Scientist: What is the target?

Colleague: A cyanoglobin family protein from Hydrogenobacter. The site is mostly loops, including a short glycine-containing stretch and a longer one with methionine and valine, bordered by helices. Every structure and binding effect we discuss is inferred by computation, not observed.

Scientist: The target sequence is: MRRYILGTLALLASAGFMLSSCGGSSSAQSPFERLGGEAGIRKVVDDAVPCLATDPNIGIFFRGLSADSLERIKVCLTKQLCAAAGGPCTFPTTITYTSPVDGVQRTFTCRPMRAAHQGMVGPDGKGIANDDVDSFKACVQKSMQKNGVPDDLQQAVLNILESQRNDVVDDRNK

The starting design, a 70-residue minibinder, is: MSKYFKLLKEAIKDEKTEELFVEFLKKNGGGPLLKVLEEEDGSNSISPDDEWLKKIWEEFKKFLKEKEKQ

Modelled complex:
């Protein structure tokens, strides 16, 4: 067993395999590139919002947001998906956005998922629940389908969103 | 900063008023509003629509009056 492990690691480490990856698939696209970059991700985010805002589960958390706040959320979610999909973004991060209300450029600090989502008030007083995350994923999936995103890439994005569930769902709902 | 945001923020400094506001929000919606009101620095927070916030303030005042009758 130890000899097989060492031999296997040595073969993988000496990777003639890496040289073959320079061939016809050397430009294998990241999920970020396949989504159409930051602009493509932003379009998916934009097209998901009407579904989110009218959803019977998650809609309460979007009710009453100013246009500025909604823009901040869209840019932050775009940066988060950019980073998670292999793009040139970091998250959390400070963003710049143009206010849809007055056209003035402003900054905003995107917070980590737990800090951004814990402590809200849902219908039971316990904040964001599992069914709210399920609704979010469903709305984003519908947007990806509308935008012609391939099925495998849809699943990759849904897995990214699923990885955030534990931080987004309020601790009072666990 | 909205007048109604400041009014709500000041009102919920009182512990009993905050408890009533949570009860109000369960019935009337407002998901992120309590969280935003309790943050120390509102400059880096999501902000509610001002007309919606005015409506919430007026409805909360009505709710408080109803609770005083009980």
């Amino acid at each position: 067993m130890r000899r097989y492990i060492l031999g296997t690691l040595a073969l993988l480490a000496s990777a003639g395999f890496m040289l073959s990856s320079c061939g016809g698939s050397s430009s294998a696209q990241s999920p970020f590139e396949r989504l159409g970059g930051e602009a493509g991700i932003r379009k998916v985010v934009d097209d998901a919002v009407p579904c989110l805002a009218t959803d019977p589960n998650i809609g309460i958390f979007f009710r009453g947001l100013s246009a500025d706040s909604l823009e901040r959320i869209k840019v932050c979610l775009t940066k988060q998906l950019c980073a998670a999909a292999g793009g040139p973004c970091t998250f959390p991060t400070t963003i710049t956005y143009t206010s849809p209300v007055d056209g003035v450029q402003r900054t905003f600090t995107c917070r980590p998922m737990r800090a951004a989502h814990q402590g809200m008030v849902g219908p039971d007083g316990k904040g964001i629940a599992n069914d709210d995350v399920d609704s979010f994923k469903a709305c984003v999936q519908k947007s990806m389908q509308k935008n012609g995103v391939p099925d495998d890439l849809q699943q990759a994005v849904l897995n990214i969103l699923e990885s955030q569930r534990n931080d987004v769902v309020d601790d009072r709902n666990k | 900063m909205s007048k109604y945001f400041k009014l709500l923020k000041e009102a919920i400094k009182d512990e009993k008023t905050e408890e009533l506001f949570v009860e109000f929000l369960k019935k009337n919606g407002g998901g992120p509003l309590l969280k935003v009101l309790e943050e120390e620095d509102g400059s880096n927070s999501i902000s509610p629509d001002d007309e919606w916030l005015k409506k919430i303030w007026e409805e909360f005042k009505k709710f408080l009056k109803e609770k005083e009758k009980q």

Each round mutates the parent, the best design so far. What happens when the binder's Leu34 goes to Ile?

Colleague: Predicted binding is about the same. In helix 3, Leu34 rests on the target's Val121, and Ile adds Met120. Binder Val22 also reaches Val121, but binder Lys35 loses its packing against Gln118 and Gly119, so the changes may cancel. Leu stays.

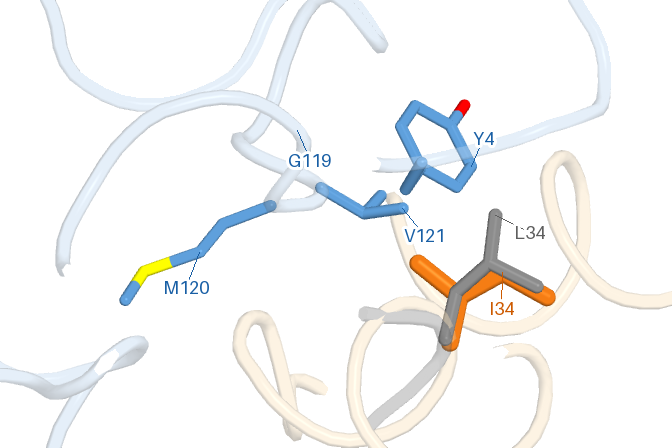
Leu34 to Ile near target Gly119, Met120 and Val121, with the old side chain gray, the new one orange and target residues blue. In every panel, a dashed line is a polar contact in that particular model; a bond that most other predictions lack is treated as absent in the text.

Scientist: And Asn44 to Ala?

Colleague: It performs on a par in silico. This loop Asn lies against the target's Phe108 and hydrogen bonds to the Thr109 backbone. Ala only grazes Phe108 and Arg72, while binder Ser45 takes up contact with Phe108, perhaps compensating. The parent is unchanged.

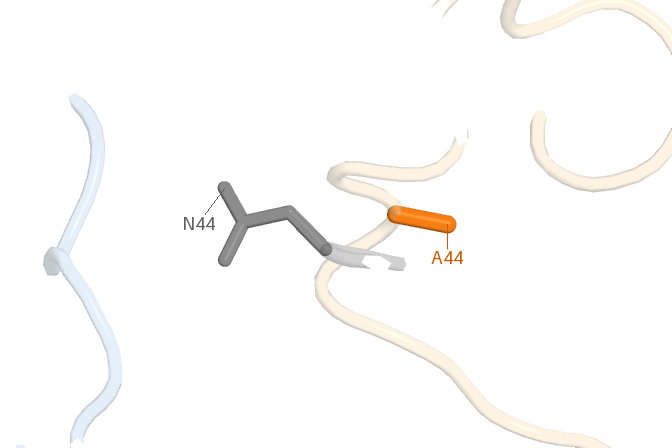
Asn44 to Ala, with the old binder overlaid on the new pose.

Scientist: What about Asp49 to Tyr?

Colleague: That underperforms in silico. Asp49, in the same loop, makes a backbone-to-backbone hydrogen bond with the target's Gly64 and leans on Ser66. The Tyr variant has no reliable placement on the target. A ring may crowd this close approach.

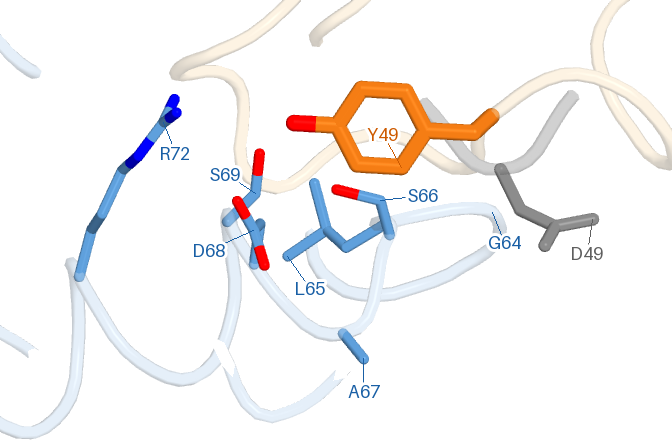
Asp49 to Tyr, overlaid on the parent's pose, beside target Gly64 through Ser69 and Arg72.

Scientist: How does Lys35 to Asp fare?

Colleague: Predicted binding is weaker. From helix 3, Lys35 hydrogen bonds to the target backbone at Ala115 and Gln118 and lies along Gln118, Gly119 and Met120. Asp removes a like charge near the target's Arg111, yet the binding mode becomes uncertain. Presumably Lys's reach and hydrogen bonds outweigh that repulsion.

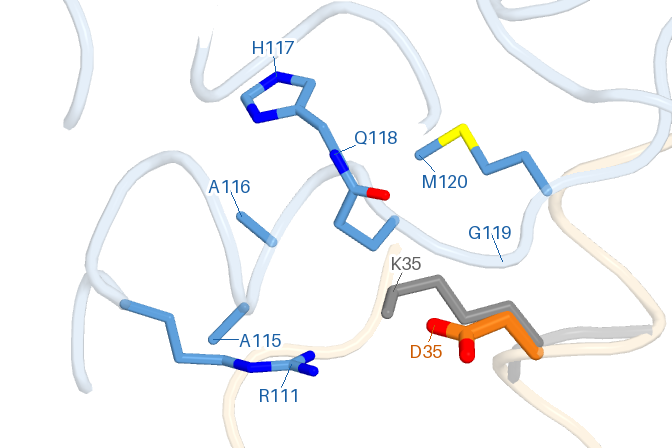
Lys35 to Asp, overlaid on the parent's pose, near target Arg111 and Ala115 through Met120.

Scientist: Next is Pro32 to Leu.

Colleague: There is no real change in silico. Pro32, early in helix 3, touches the target's Phe61 and Met120; Leu keeps only Met120. Binder Lys35 also loses packing with Gln118, and binder Ile46 with Leu65. The contacts don't explain why this costs so little. Pro remains.

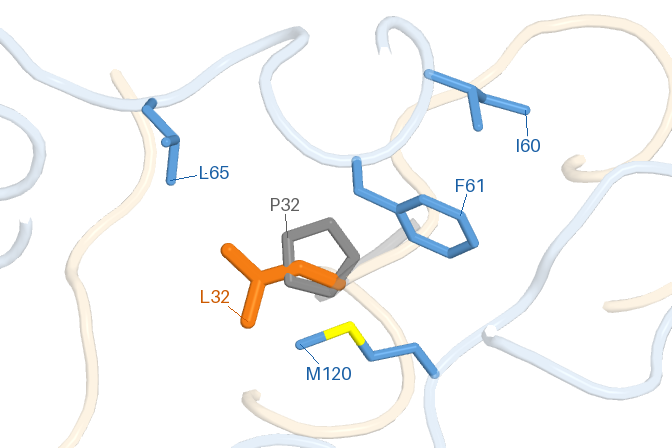
Pro32 to Leu beside target Ile60, Phe61, Leu65 and Met120.

Scientist: What does Asp49 to Trp do?

Colleague: It underperforms the parent in silico. Where Asp sits against the target's Gly64 and Ser66, Trp yields no dependable arrangement. Together with Tyr, this suggests the position lacks room for aromatics, or needs Asp to shape the loop.

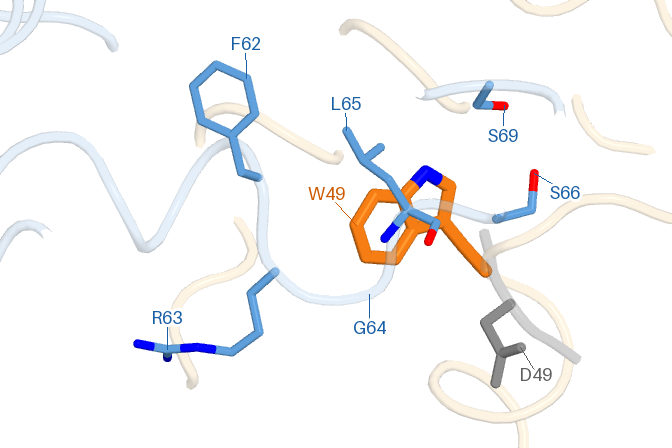
Asp49 to Trp, overlaid on the parent's pose, near target Phe62 through Ser66 and Ser69.

Scientist: And Gly31 to Gln?

Colleague: Weaker binding is predicted. Gly31, in the loop before helix 3, pairs its backbone with that of the target's Val121. With Gln, the complex is poorly defined. Glycine permits close approaches and unusual backbone angles, and either could matter here.

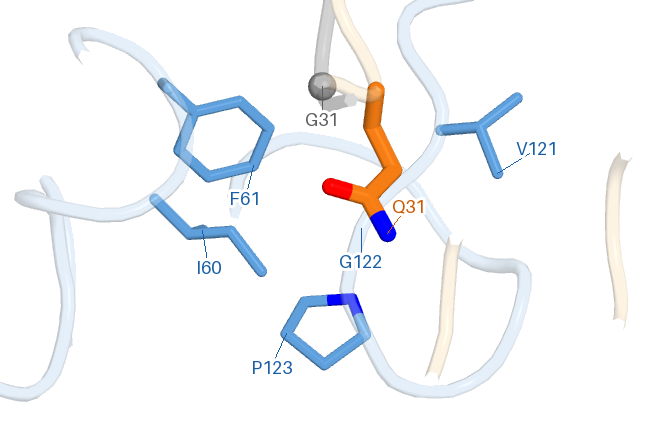
Gly31 to Gln near target Ile60, Phe61 and Val121 through Pro123.

Scientist: What about Gly31 to Arg?

Colleague: Arg underperforms in silico too, with no trustworthy pose to show whether the bond to the target's Val121 survives. Neutral and charged replacements both fare worse, which points to shape more than charge.

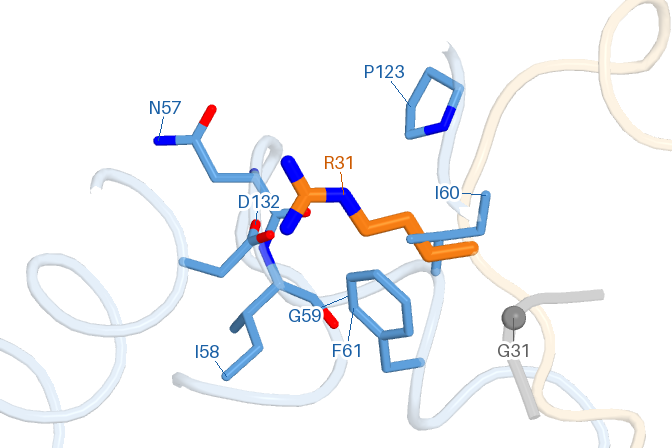
Gly31 to Arg, overlaid on the parent's pose, near target Asn57 through Phe61, Pro123 and Asp132.

Scientist: How about Pro48 to Asn?

Colleague: Predicted binding weakens. This loop proline only brushes the target's Gly64 and Ser66, and the Asn variant cannot be placed with confidence. A small polar side chain may give up proline's rigidity without offering useful packing in return.

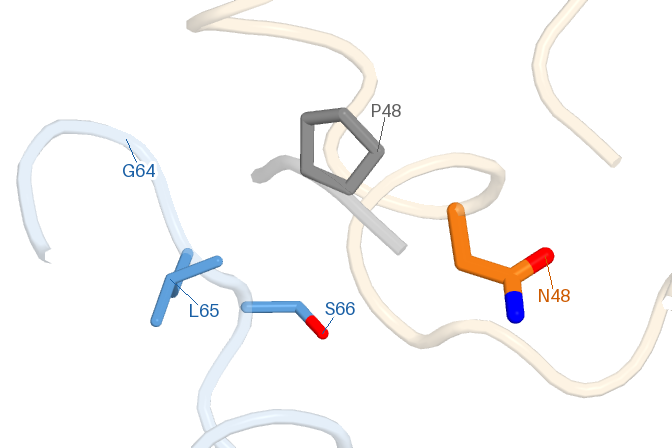
Pro48 to Asn, overlaid on the parent's pose, beside target Gly64, Leu65 and Ser66.

Scientist: And Lys35 to Leu?

Colleague: In silico it underperforms, and its position on the target is unclear. Leu is hydrophobic like Lys's stem, but cannot donate side-chain hydrogen bonds to the target's Ala115 and Gln118. As with Asp, losing the long, amine-tipped chain is the likely cost.

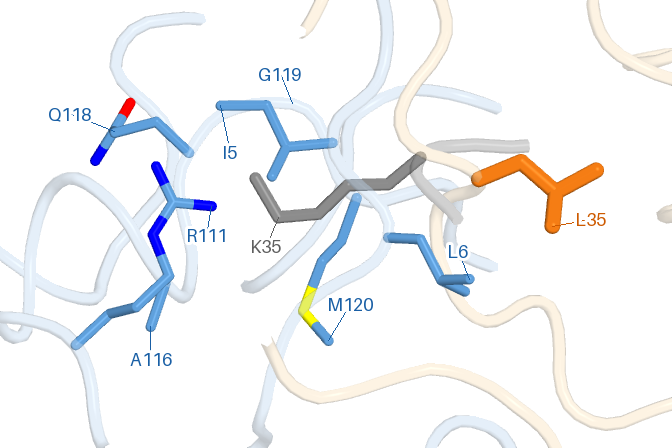
Lys35 to Leu near target Arg111, Ala116 and Gln118 through Met120.

Scientist: What comes of Lys26 to Asn?

Colleague: Weaker predicted binding. Lys26 extends from helix 2 across the target's Asp124 and Gly125, whereas Asn leaves the docking unsettled. Length, and perhaps positive charge near Asp124, may matter, although the modelled contact is packing and not a salt bridge.

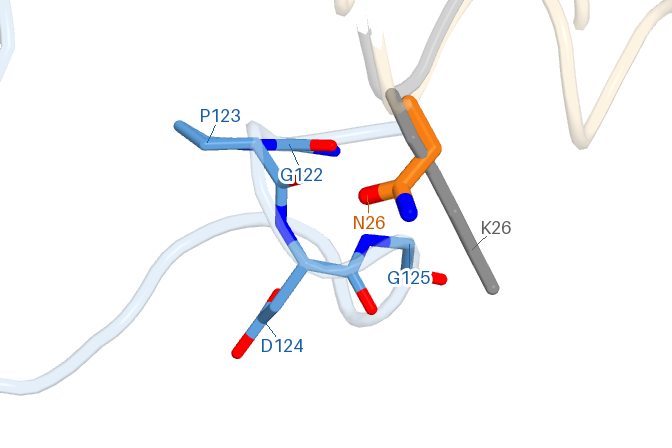
Lys26 to Asn beside target Gly122 through Gly125.

Scientist: What about Asn28 to Tyr?

Colleague: Predicted binding holds level. Asn28, in helix 2, skims the target's Arg63, and Tyr makes no lasting contact. The position seems peripheral, and Asn stays.

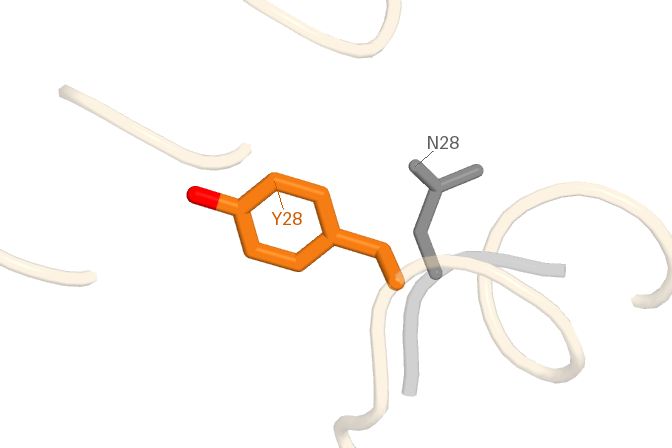
Close-up of the binder's Asn28 to Tyr mutation.

Scientist: And Leu25 to Gln?

Colleague: The two are comparable in silico. Both reach from helix 2 to the target's Val121, so Gln's methylenes may supply enough nonpolar surface. The parent keeps Leu.

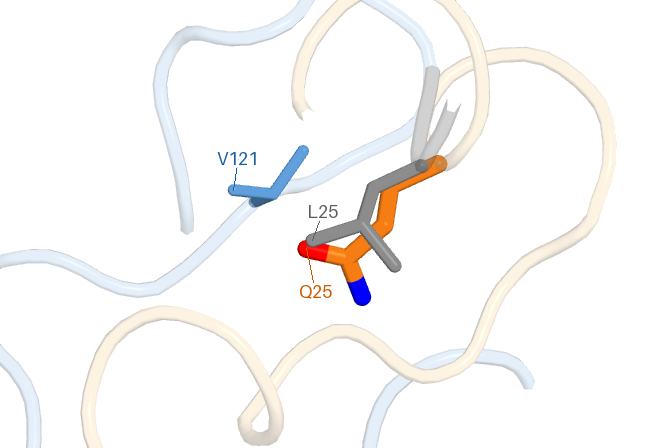
Leu25 to Gln beside target Val121.

Scientist: How does Ser43 to Glu do?

Colleague: It outperforms the parent in silico and is carried forward. The loop Ser has no persistent target contact, while Glu just reaches the target's Arg72. Charge attraction is plausible, but so faint a contact doesn't establish the cause.

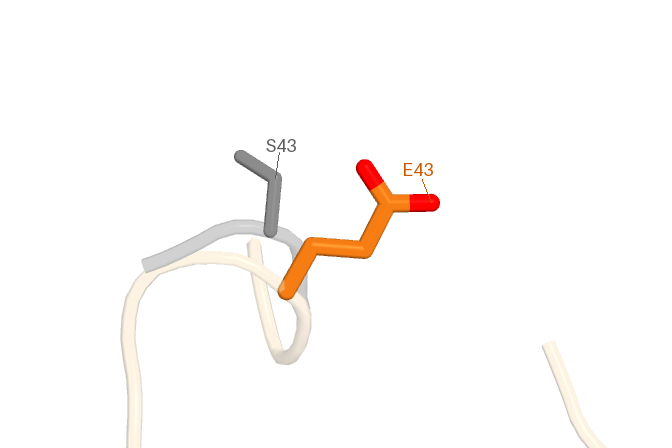
Close-up of the binder's Ser43 to Glu mutation.

Scientist: With Glu43 in place, what about Pro48 to Phe?

Colleague: Predicted binding is much stronger, making this the new parent. Pro makes only glancing contact with the target's Gly64 and Ser66, but Phe settles against Gly64 and Leu65. Glycine leaves its backbone exposed and leucine is hydrophobic, so a broad, flat ring probably covers this patch as neither Pro nor Asn can.

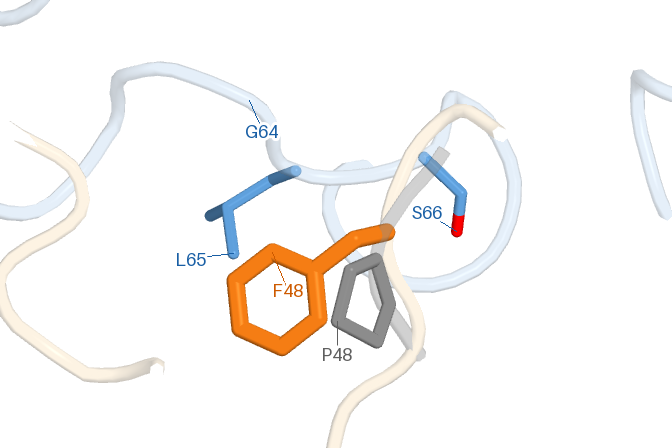
Pro48 to Phe beside target Gly64, Leu65 and Ser66.

Scientist: And Phe48 to Met?

Colleague: Met underperforms Phe in silico, so Phe stays. Both touch the target's Gly64 and Leu65, so the contact partners don't explain the difference. A rigid ring may fit more snugly than a flexible chain.

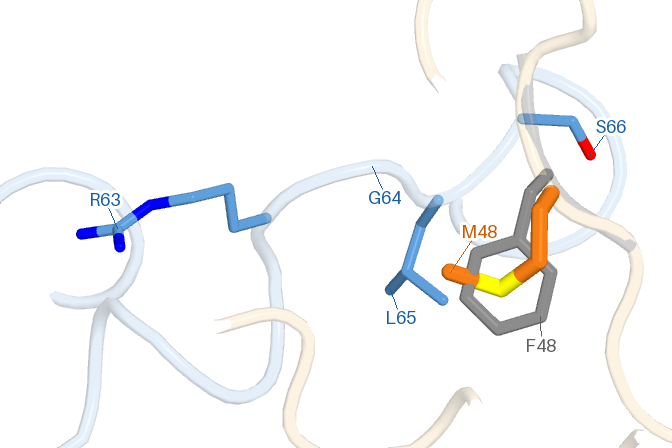
Phe48 to Met near target Arg63 through Ser66.

Scientist: What happens with Trp52 to Gln?

Colleague: Binding is predicted to be weaker. From helix 4, Trp covers the target's Arg63 and Gly64; Gln keeps only Gly64. New hydrogen bonds link binder Asn28 to Arg63 and binder Ser47 to Arg72, but binder Lys55 comes near the like-charged Arg63, and binder Lys35 loses packing on Gln118. The new bonds apparently cannot make up for those changes and the lost ring.

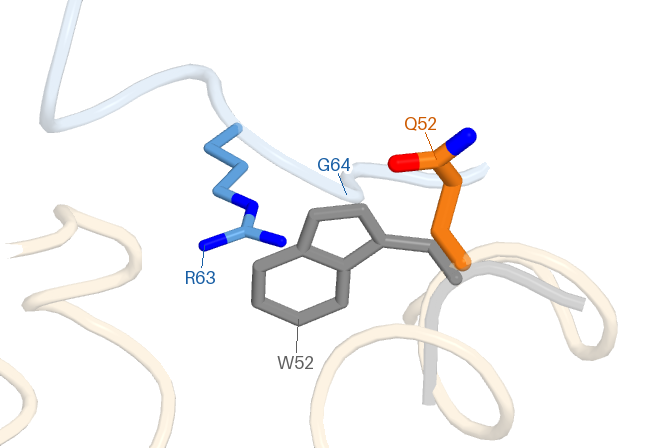
Trp52 to Gln beside target Arg63 and Gly64.

Scientist: Which design is best overall?

Colleague: The one combining Ser43 to Glu with Pro48 to Phe. It far outperforms the start in silico, and its interface is predicted with confidence.

Its sequence is: MSKYFKLLKEAIKDEKTEELFVEFLKKNGGGPLLKVLEEEDGENSISFDDEWLKKIWEEFKKFLKEKEKQ

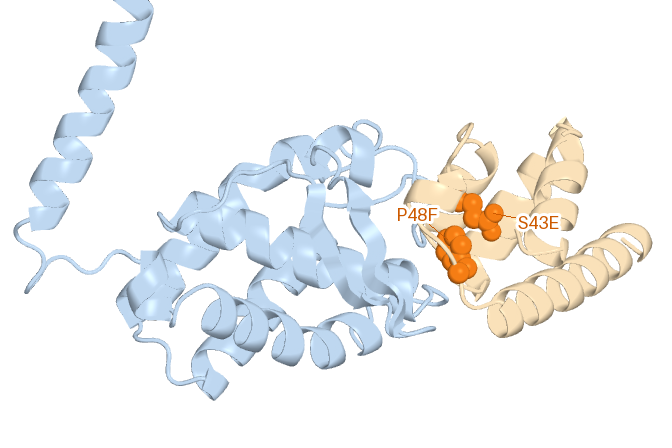
The final complex, with the target pale blue, the binder pale orange and side chains that differ from the start as orange spheres.

Scientist: So what does this target want from a binder?

Colleague: The predictions favor a close fit to two target loops. At the target's Arg63 through Ser66, they favor aromatic cover from binder Phe48 and Trp52, with backbone pairing from binder Ser47 and Asp49. Along the target's Ala115 through Gly125, they favor binder Gly31 against Val121 and long lysines at binder positions 26 and 35.

Binder Leu25, Pro32 and Leu34 add packing, and each tolerates the replacement tried. Acidic residues appear to suit the nearby arginines: binder Glu39, never varied, forms a salt bridge with the target's Arg111, and binder Glu43 is favored for less certain reasons.

On the binder, the predictions argue against aromatics at 49, long side chains at 31, shortening either lysine, and giving up the rings at 48 and 52.